Antibody recognition of the mRNA interferase RelE/StbE

The surface covered by this antibody Fv joins a strand near the target's N-terminus to the sides of neighboring helices. It mixes aliphatic and aromatic side chains with charged groups and exposed backbone. The target is the mRNA interferase RelE/StbE from Pseudomonadota.

Target sequence: MKTYELKFRKNALKEWNRLDATVRRQLSRKLMERLVEPRVESARLSDMPGCYKIKLVASGYRLIYQVIDGELVVLVIAIGKREADAAYRKAHIRLK

Starting antibody: VH: EVQLQQSGTVLARPGTSVKMSCKASGYTFTNYYIHWVKQRPGQGLEWIGSIKIKNGNTNYKQKFKGKAKLTAVTSASTAYMEVNSLTNEDSAVYYCTRSEHKTHLEYWGQGTLVTVSA VL: DIQMTQTTSSLSASLGDRVTIGCRASQDIIIYLNWYQQKPDGAVRLLIYYARLLESGVPSRFSGSGSGTHFSLTISNLEQEDIGTYFCHQTYDEEFTFGSGTKLEIK

Predicted complex (target, then binder):
């Protein structure tokens, strides 16, 4: 089984750097899991092909990533709080 | 099986240049990066730079820009590093190592010892 | 550049022990952290990548943990062949850096 490479878009990396350490640690653990098995059907975003989410229930953060099978890449598109679908809207803008 | 076979020990004079080789076998050479790593006697590992074999693009640690030059001959499945203007500080073992992406270094050559002395 | 600190330069342990080697980054490097073993004869091999993923062919007694700035490598059930120096390595930015290494000796 091949492991995917982790990459961040520049604006997603800026959002990452603004997170507190606890949220970064929690997202990091889940990201590592997704590098091994990135296509999690229950996390699929139906209106953004090839995109999936990681959500942190307690903190309210969501991370959106795109799976690029041809290059074996998991690309983090956006990170934001659940309020007003911030990460989802950012990802839509960035993928167009 | 994947192998990286490096050229033999070099004894060099200060002020000269050395060009060492790293011959790859057991995989499709063009699909990977080759990295070079320096280790002075009794010291840790220091990354020098990398070359993307498919297109020849290089990336160097700042202190090695102009000091080291990375090249490759695709038809010979061989990567090269040339270190110029040798001083005693260049006496080290130099490793070549492979990566599929610019991340973890999966396979390592046996190292090339370079000794610079007057 | 990103500094990688391994505060323990050498470590002595007995066969069968569990040992833990630490590595600290000067800034958050997410999970862009690898571990390498250098044998006494100079041979280097990859053990762990992305902080926790075990490289193919590496014994399962090796494990990695951590993210962000603090990372560790754990060797359970220490064996004679585990003698060597262990290096952490960050690939977060364009200029890779290694920790200074932790030498493991069997007493």
């Amino acid at each position: 089984m091949k492991t995917y490479e982790l990459k961040f878009r520049k604006n997603a990396l800026k959002e990452w750097n603004r997170l507190d350490a606890t949220v970064r640690r929690q997202l990091s653990r889940k990201l590592m899991e997704r590098l091994v098995e990135p296509r999690v059907e229950s996390a699929r975003l139906s209106d953004m092909p090839g995109c999936y989410k990681i959500k942190l229930v307690a903190s309210g953060y969501r991370l959106i990533y795109q799976v690029i099978d041809g290059e074996l890449v998991v690309l983090v598109i956006a990170i934001g709080k659940r309020e007003a679908d911030a990460a989802y809207r950012k990802a839509h803008i960035r993928l167009k | 099986e994947v192998q990286l076979q490096q050229s033999g020990t070099v004894l060099a004079r200060p002020g000269t240049s050395v060009k060492m080789s790293c011959k790859a076998s057991g995989y499709t050479f063009t699909n990977y990066y080759i990295h070079w790593v320096k280790q002075r006697p009794g010291q840790g590992l220091e990354w020098i730079g990398s070359i993307k074999i498919k297109n020849g693009n290089t990336n160097y640690k700042q202190k090695f820009k102009g000091k080291a030059k990375l090249t490759a001959v695709t038809s010979a499945s061989t990567a090269y590093m040339e270190v110029n203007s040798l001083t005693n500080e260049d006496s080290a073992v130099y490793y070549c190592t492979r990566s599929e992406h610019k991340t973890h270094l999966e396979y390592w050559g046996q190292g090339t010892l370079v000794t610079v002395s007057a | 550049d990103i500094q990688m600190t391994q505060t323990t330069s050498s470590l002595s342990a007995s066969l069968g022990d569990r040992v833990t080697i630490g590595c600290r980054a000067s800034q958050d490097i997410i999970i862009y952290l690898n571990w390498y073993q250098q044998k006494p004869d100079g041979a280097v091999r990859l053990l762990i990548y992305y902080a926790r993923l075990l490289e193919s062919g590496v014994p399962s007694r090796f494990s990695g943990s951590g993210s962000g700035t603090h990372f560790s490598l754990t060797i359970s059930n220490l064996e004679q062949e585990d003698i060597g120096t262990y290096f952490c390595h960050q690939t977060y930015d364009e200029e890779f850096t290694f920790g200074s290494g932790t030498k493991l000796e069997i007493k």

HC and LC denote the antibody's heavy and light chains, and numbering runs sequentially along each chain shown. Initially, LC CDR-L1 and CDR-L2 cover target T3, L6, F8 and the helical face, while HC CDR-H3 reaches target E5. Each variant is compared with the baseline, the best design up to that point. All structures and effects described here are computed, with predicted interfaces standing in for measurements.

LC I30T makes the modelled interaction much weaker. The original isoleucine in CDR-L1 rests against target F8 and W16, whereas the variant has no reliable predicted placement. Threonine is shorter and more polar, so it probably covers these aromatic rings poorly.

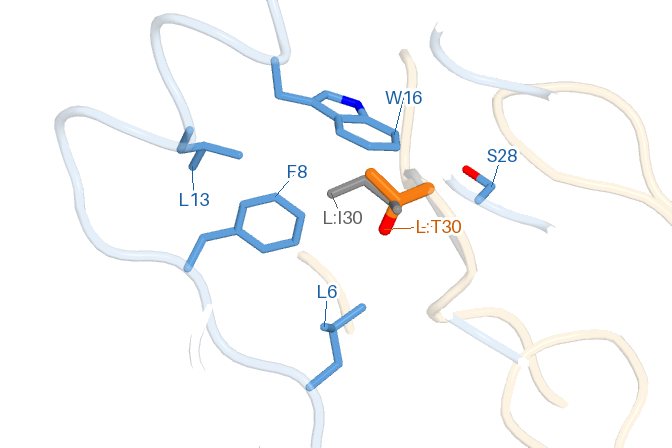
LC I30T is overlaid on the baseline pose near target F8 and W16, with the old side chain gray, the new one orange and target residues blue. Dashes in these pictures mark polar contacts in a single prediction; the discussion ignores those that don't recur across predictions.

With LC Y92L, the modelled interaction is essentially unchanged. The CDR-L3 tyrosine only grazes target L13, and leucine makes no persistent contact. HC T103 also loses its contact with target E5, apparently at little cost.

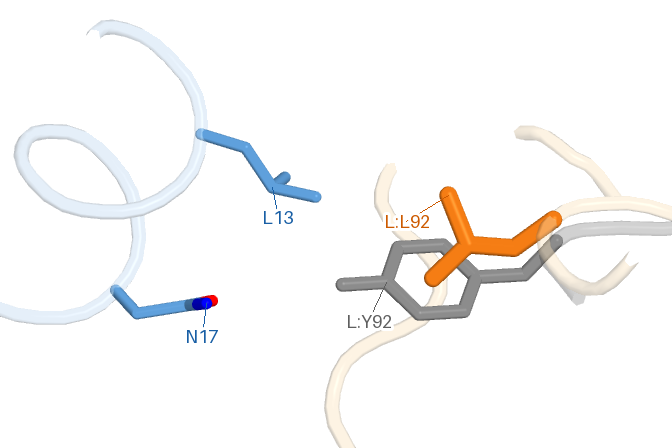
LC Y92L is shown beside target L13 and N17.

The predicted effect of LC D28G is strongly negative. This CDR-L1 aspartate forms a hydrogen bond to target W16 and a salt bridge with target R24. Glycine can supply neither and may also loosen the loop, which could explain why the complex becomes uncertain.

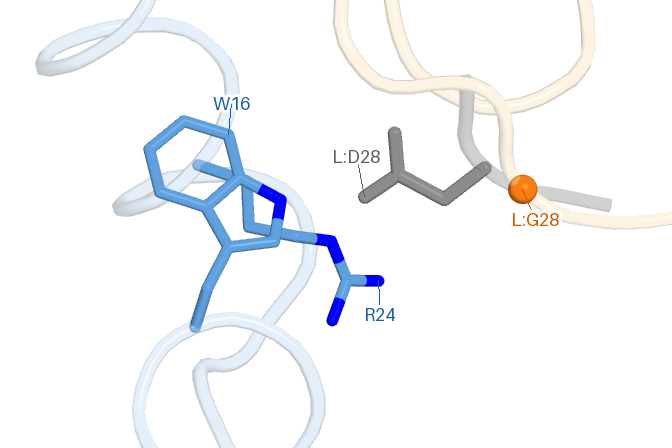
LC D28G is shown with target W16 and R24.

LC I30K greatly weakens the modelled interaction, leaving no dependable binding geometry. A flexible, charged side chain replaces the compact hydrocarbon against target F8 and W16. Lysine can interact favorably with aromatic rings, but here its shape and need for solvation probably count against it.

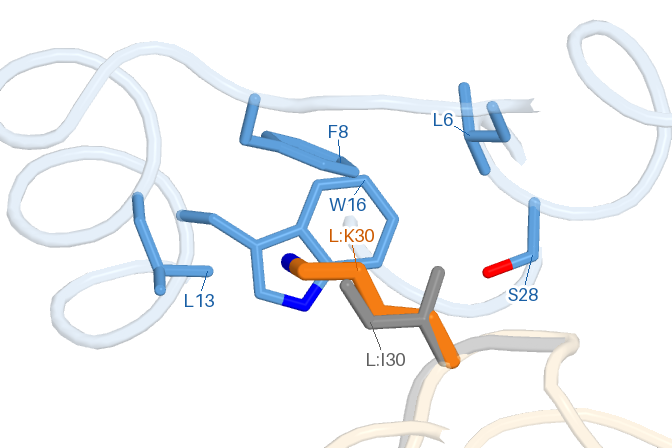
LC I30K is overlaid on the baseline pose near target F8, L13 and W16.

For LC I31M, the predicted effect is sharply negative. The isoleucine, also in CDR-L1, nestles among target L6, S28 and M32, and no clear arrangement emerges with methionine. Both are hydrophobic, so the branched shape of isoleucine may matter as much as its nonpolar character.

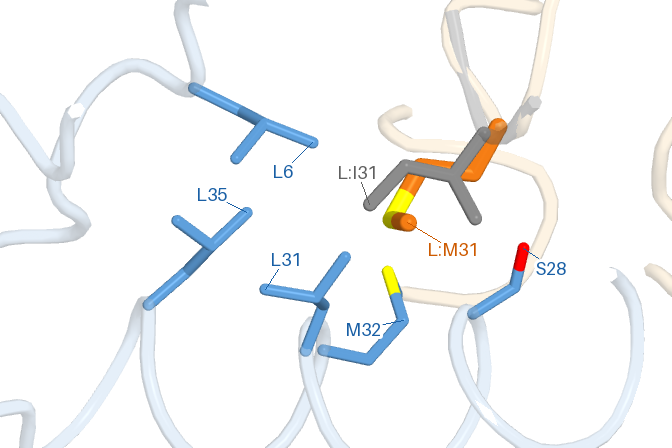
LC I31M is shown among target L6, S28, M32 and L35.

The modelled interaction gets far weaker with LC Y32L. This CDR-L1 tyrosine lies against target L6 and hydrogen-bonds to its backbone. Leucine lacks both the ring and the hydroxyl, a plausible reason why the antibody can no longer be placed with confidence.

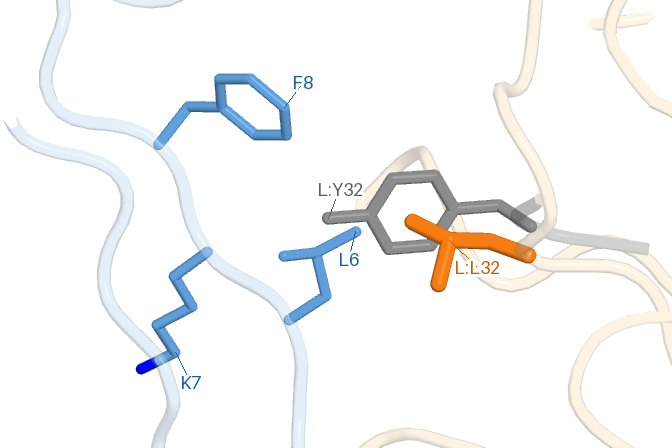
LC Y32L is shown beside target L6, K7 and F8.

Together, LC D28E and LC I30V have a large negative predicted effect, and the docking is unresolved. Glutamate keeps the charge that pairs with target R24 but extends it farther, while valine offers less surface to target F8 and W16. This variant alone cannot separate their contributions.

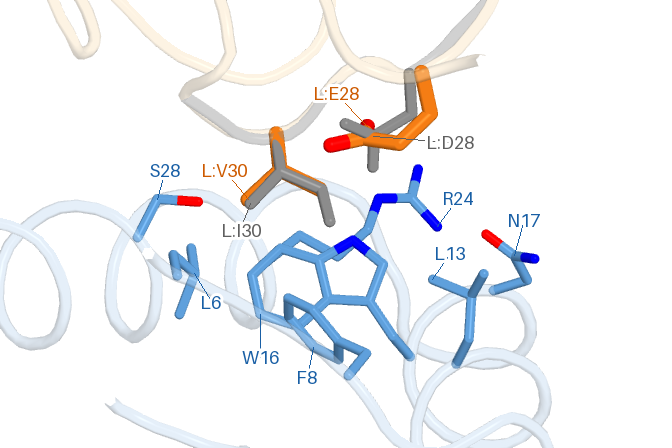
LC D28E and LC I30V are overlaid on the baseline pose near target F8, W16 and R24.

Combining HC H101K with LC D28W leaves the modelled interaction much weaker. The CDR-H3 histidine touches and hydrogen-bonds to target E5, and the aspartate engages target W16 and R24, but the variant's contacts are uncertain. Lysine could in principle pair with target E5, whereas tryptophan adds bulk and removes a salt bridge. The tryptophan is a likely culprit, though it is not isolated here.

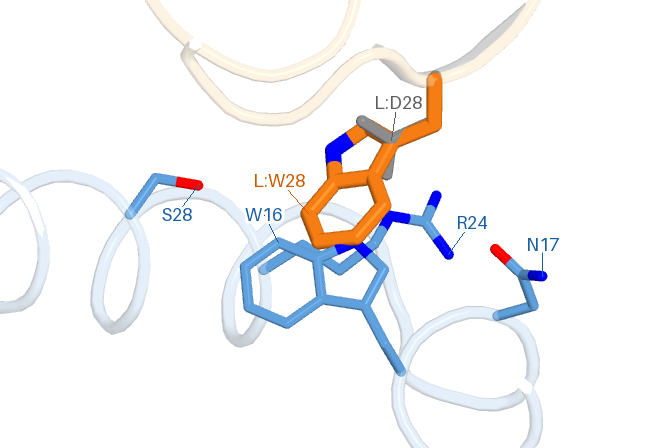
LC D28W is overlaid on the baseline pose near target W16 and R24.

LC Y32S has a strongly negative predicted effect and yields no trustworthy complex. Serine retains a hydroxyl, but is probably too short to reach the backbone of target L6 or cover its side chain. Taken with the leucine variant, this suggests that tyrosine suits the site by combining reach, packing and hydrogen bonding.

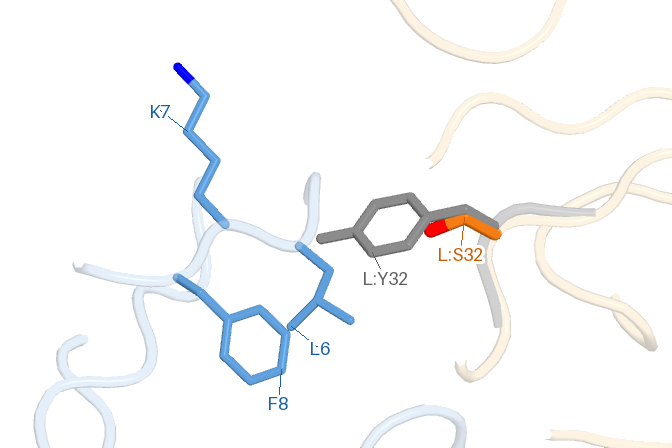
LC Y32S is overlaid on the baseline pose beside target L6, K7 and F8.

With HC E100L and HC H101N, the modelled interaction gets stronger. In CDR-H3, HC position 100 trades a faint contact with target K2 for an equally faint one with target L72. Asparagine at HC 101 still touches target E5 but lacks the histidine's hydrogen bond. These contacts do not readily explain the gain, although removing a glutamate near the acidic target E5 may help. Neither substitution can be credited alone, and both enter the baseline.

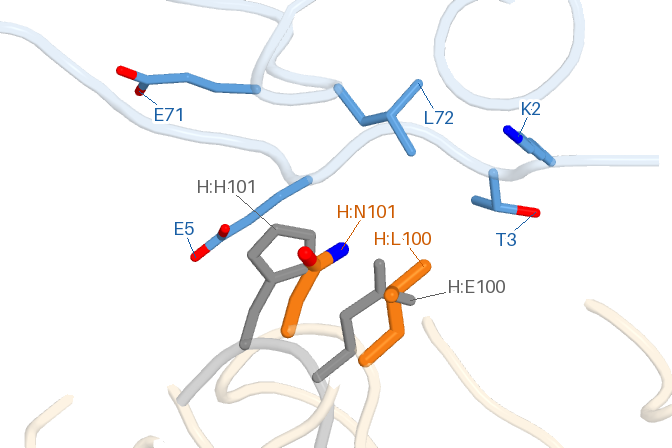
HC E100L and HC H101N are shown with target K2, E5 and L72.

On this baseline, LC I30V makes the modelled interaction far weaker, with no settled binding mode. Valine is just a methylene smaller than the isoleucine against target F8 and W16, so the fit appears exacting. This substitution could have been enough to account for its earlier result alongside LC D28E.

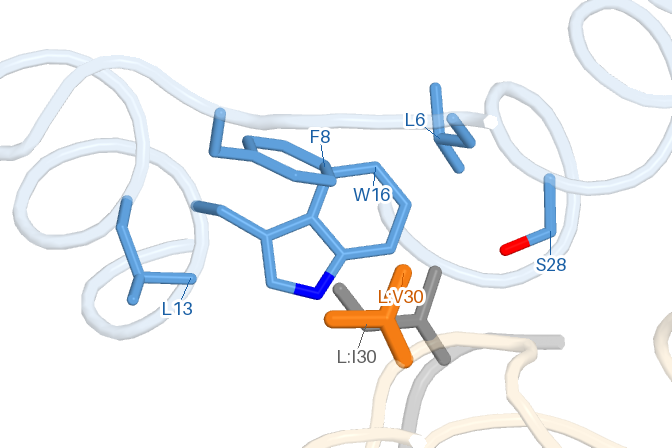
LC I30V is shown near target F8, L13 and W16.

The predicted effect of LC R52Y is negative. The CDR-L2 arginine contacts target M32 and sits near the like-charged target R29. Tyrosine removes that charge and touches both residues, but LC D28 loses its hydrogen bond to target W16. The ring may shift the antibody enough that a local contact comes at the expense of a distant one.

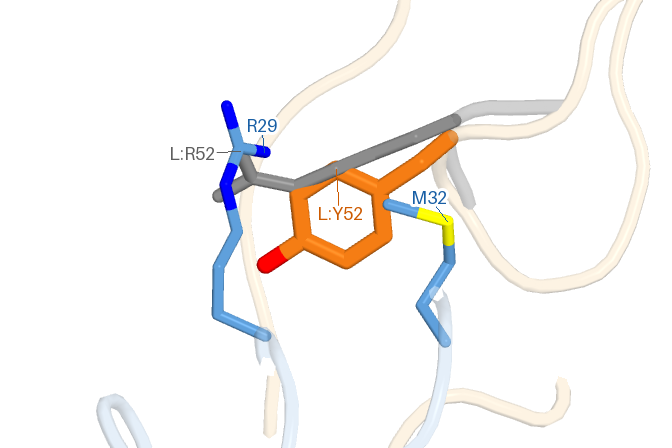
LC R52Y is shown beside target R29 and M32.

LC Y50K weakens the modelled interaction severely. This CDR-L2 tyrosine spans target T3, L6 and L35 and hydrogen-bonds to the backbone of target L6, while the lysine variant has no well-defined position. A narrow, charged chain is probably a poor replacement for a broad ring on this largely nonpolar patch.

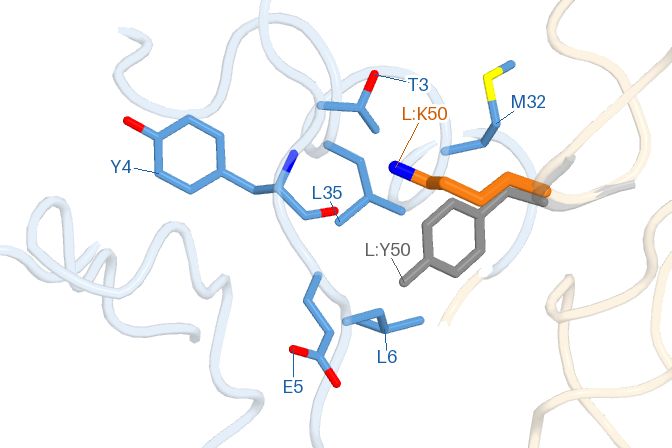
LC Y50K is overlaid on the baseline pose near target T3, L6 and L35.

For LC L53Y, the predicted effect is heavily negative, and the interface cannot be modelled reliably. The CDR-L2 leucine fits against target M32 and V36 on the helix. A longer, rigid tyrosine may crowd this aliphatic contact.

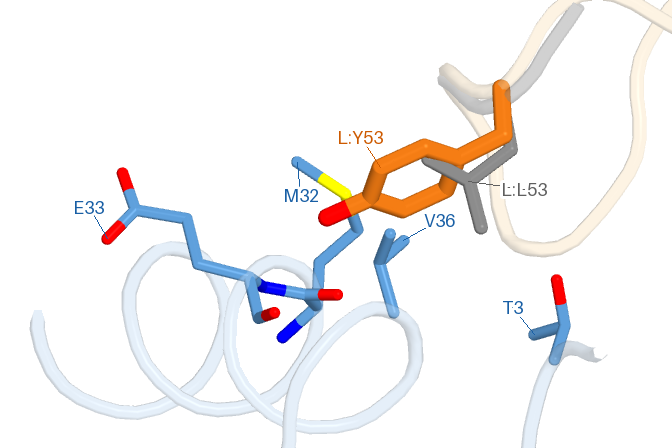
LC L53Y is overlaid on the baseline pose near target M32 and V36.

The modelled interaction becomes much weaker with LC I31R. The isoleucine's contacts with target L6, S28 and M32 give way to an uncertain arrangement. Like methionine, arginine probably has the wrong shape for this space, and it also brings positive charge toward an already basic helix.

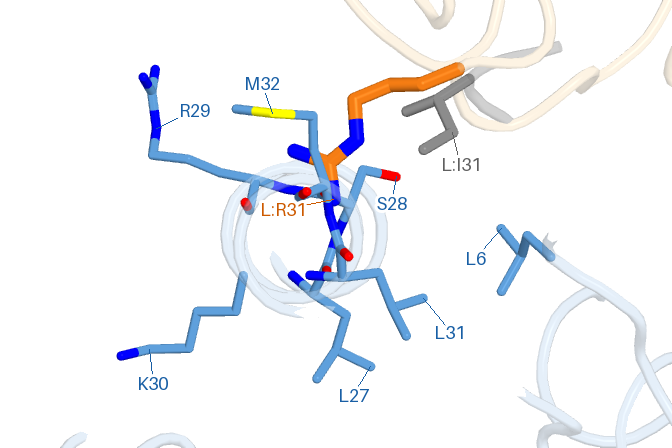
LC I31R is overlaid on the baseline pose near target L6, S28, R29 and M32.

HC N101R paired with LC Y50L has a large negative predicted effect, with no credible placement. Arginine adds length and charge where asparagine touches target E5. Leucine gives up the ring that covers target T3, L6 and L35, along with its backbone hydrogen bond. The LC Y50K result makes the lost tyrosine a reasonable suspect, but the arginine may contribute too.

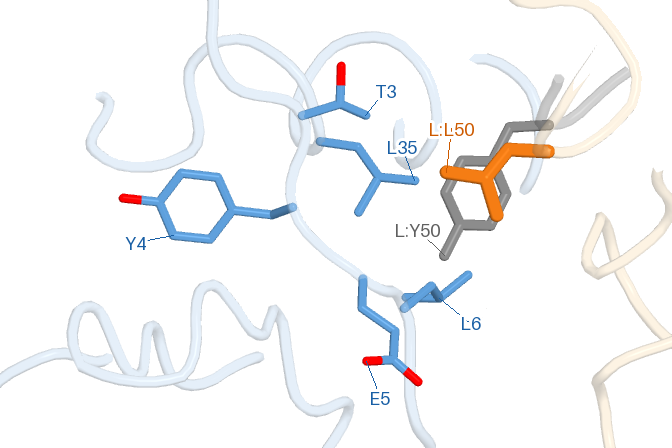
LC Y50L is shown with target T3, L6 and L35.

LC Y92F strengthens the modelled interaction and is carried into the baseline. Where tyrosine only brushes target L13, phenylalanine makes a firmer contact. Since leucine brings no gain here, the benefit seems to come from keeping the ring while shedding a hydroxyl that may hinder its approach.

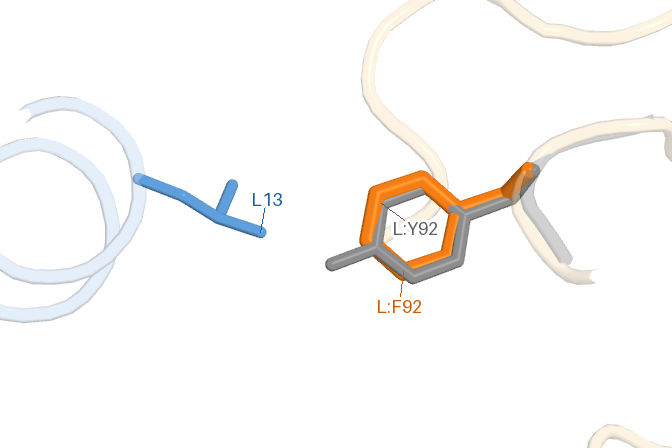
LC Y92F is shown beside target L13.

The predicted effect of LC R52A is positive, and the substitution is kept. Alanine preserves the arginine's contact with target M32, so the contacts alone do not explain the gain. It may remove repulsion from target R29 without the bulk that tyrosine introduces.

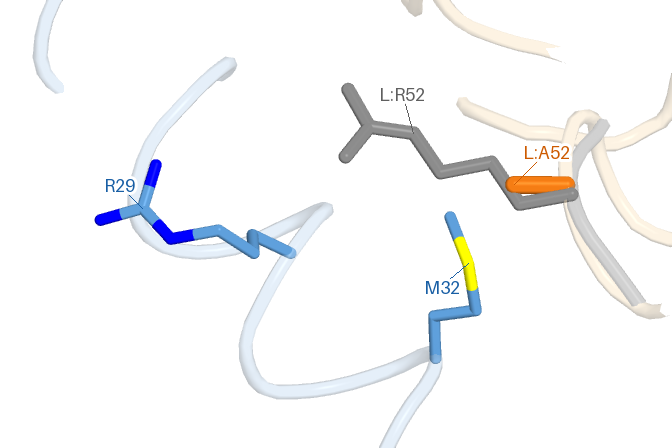
LC R52A is shown beside target R29 and M32.

The best design overall carries HC E100L, HC H101N, LC R52A and LC Y92F. Its interface is confidently predicted, and its modelled interaction is much stronger than that of the starting antibody.

Final antibody: VH: EVQLQQSGTVLARPGTSVKMSCKASGYTFTNYYIHWVKQRPGQGLEWIGSIKIKNGNTNYKQKFKGKAKLTAVTSASTAYMEVNSLTNEDSAVYYCTRSLNKTHLEYWGQGTLVTVSA VL: DIQMTQTTSSLSASLGDRVTIGCRASQDIIIYLNWYQQKPDGAVRLLIYYAALLESGVPSRFSGSGSGTHFSLTISNLEQEDIGTYFCHQTFDEEFTFGSGTKLEIK

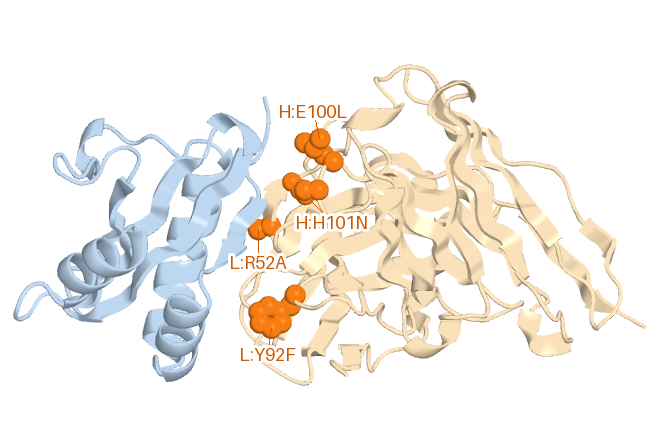
The final complex shows the target in pale blue, the antibody in pale orange and the side chains that differ from the start as orange spheres.

Against this target, the predictions favor a closely fitted light-chain core. It needs isoleucine at LC 30 against target F8 and W16, isoleucine at LC 31 against target L6 and M32, and leucine at LC 53 against target M32 and V36. Tyrosines at LC 32 and 50 cover target L6 and bond to its backbone, while aspartate at LC 28 serves target W16 and R24. Framework LC Y49 also bonds to target T3, though it is never varied.

Around that core, the predictions favor phenylalanine at LC 92 against target L13, a small neutral side chain at LC 52, and HC L100 together with HC N101 near target E5. They argue against an aromatic ring at LC 52 or 53, positive charge in the hydrophobic contacts, and loss of the core tyrosines or the aspartate. Even conservative changes to the core isoleucines are best avoided.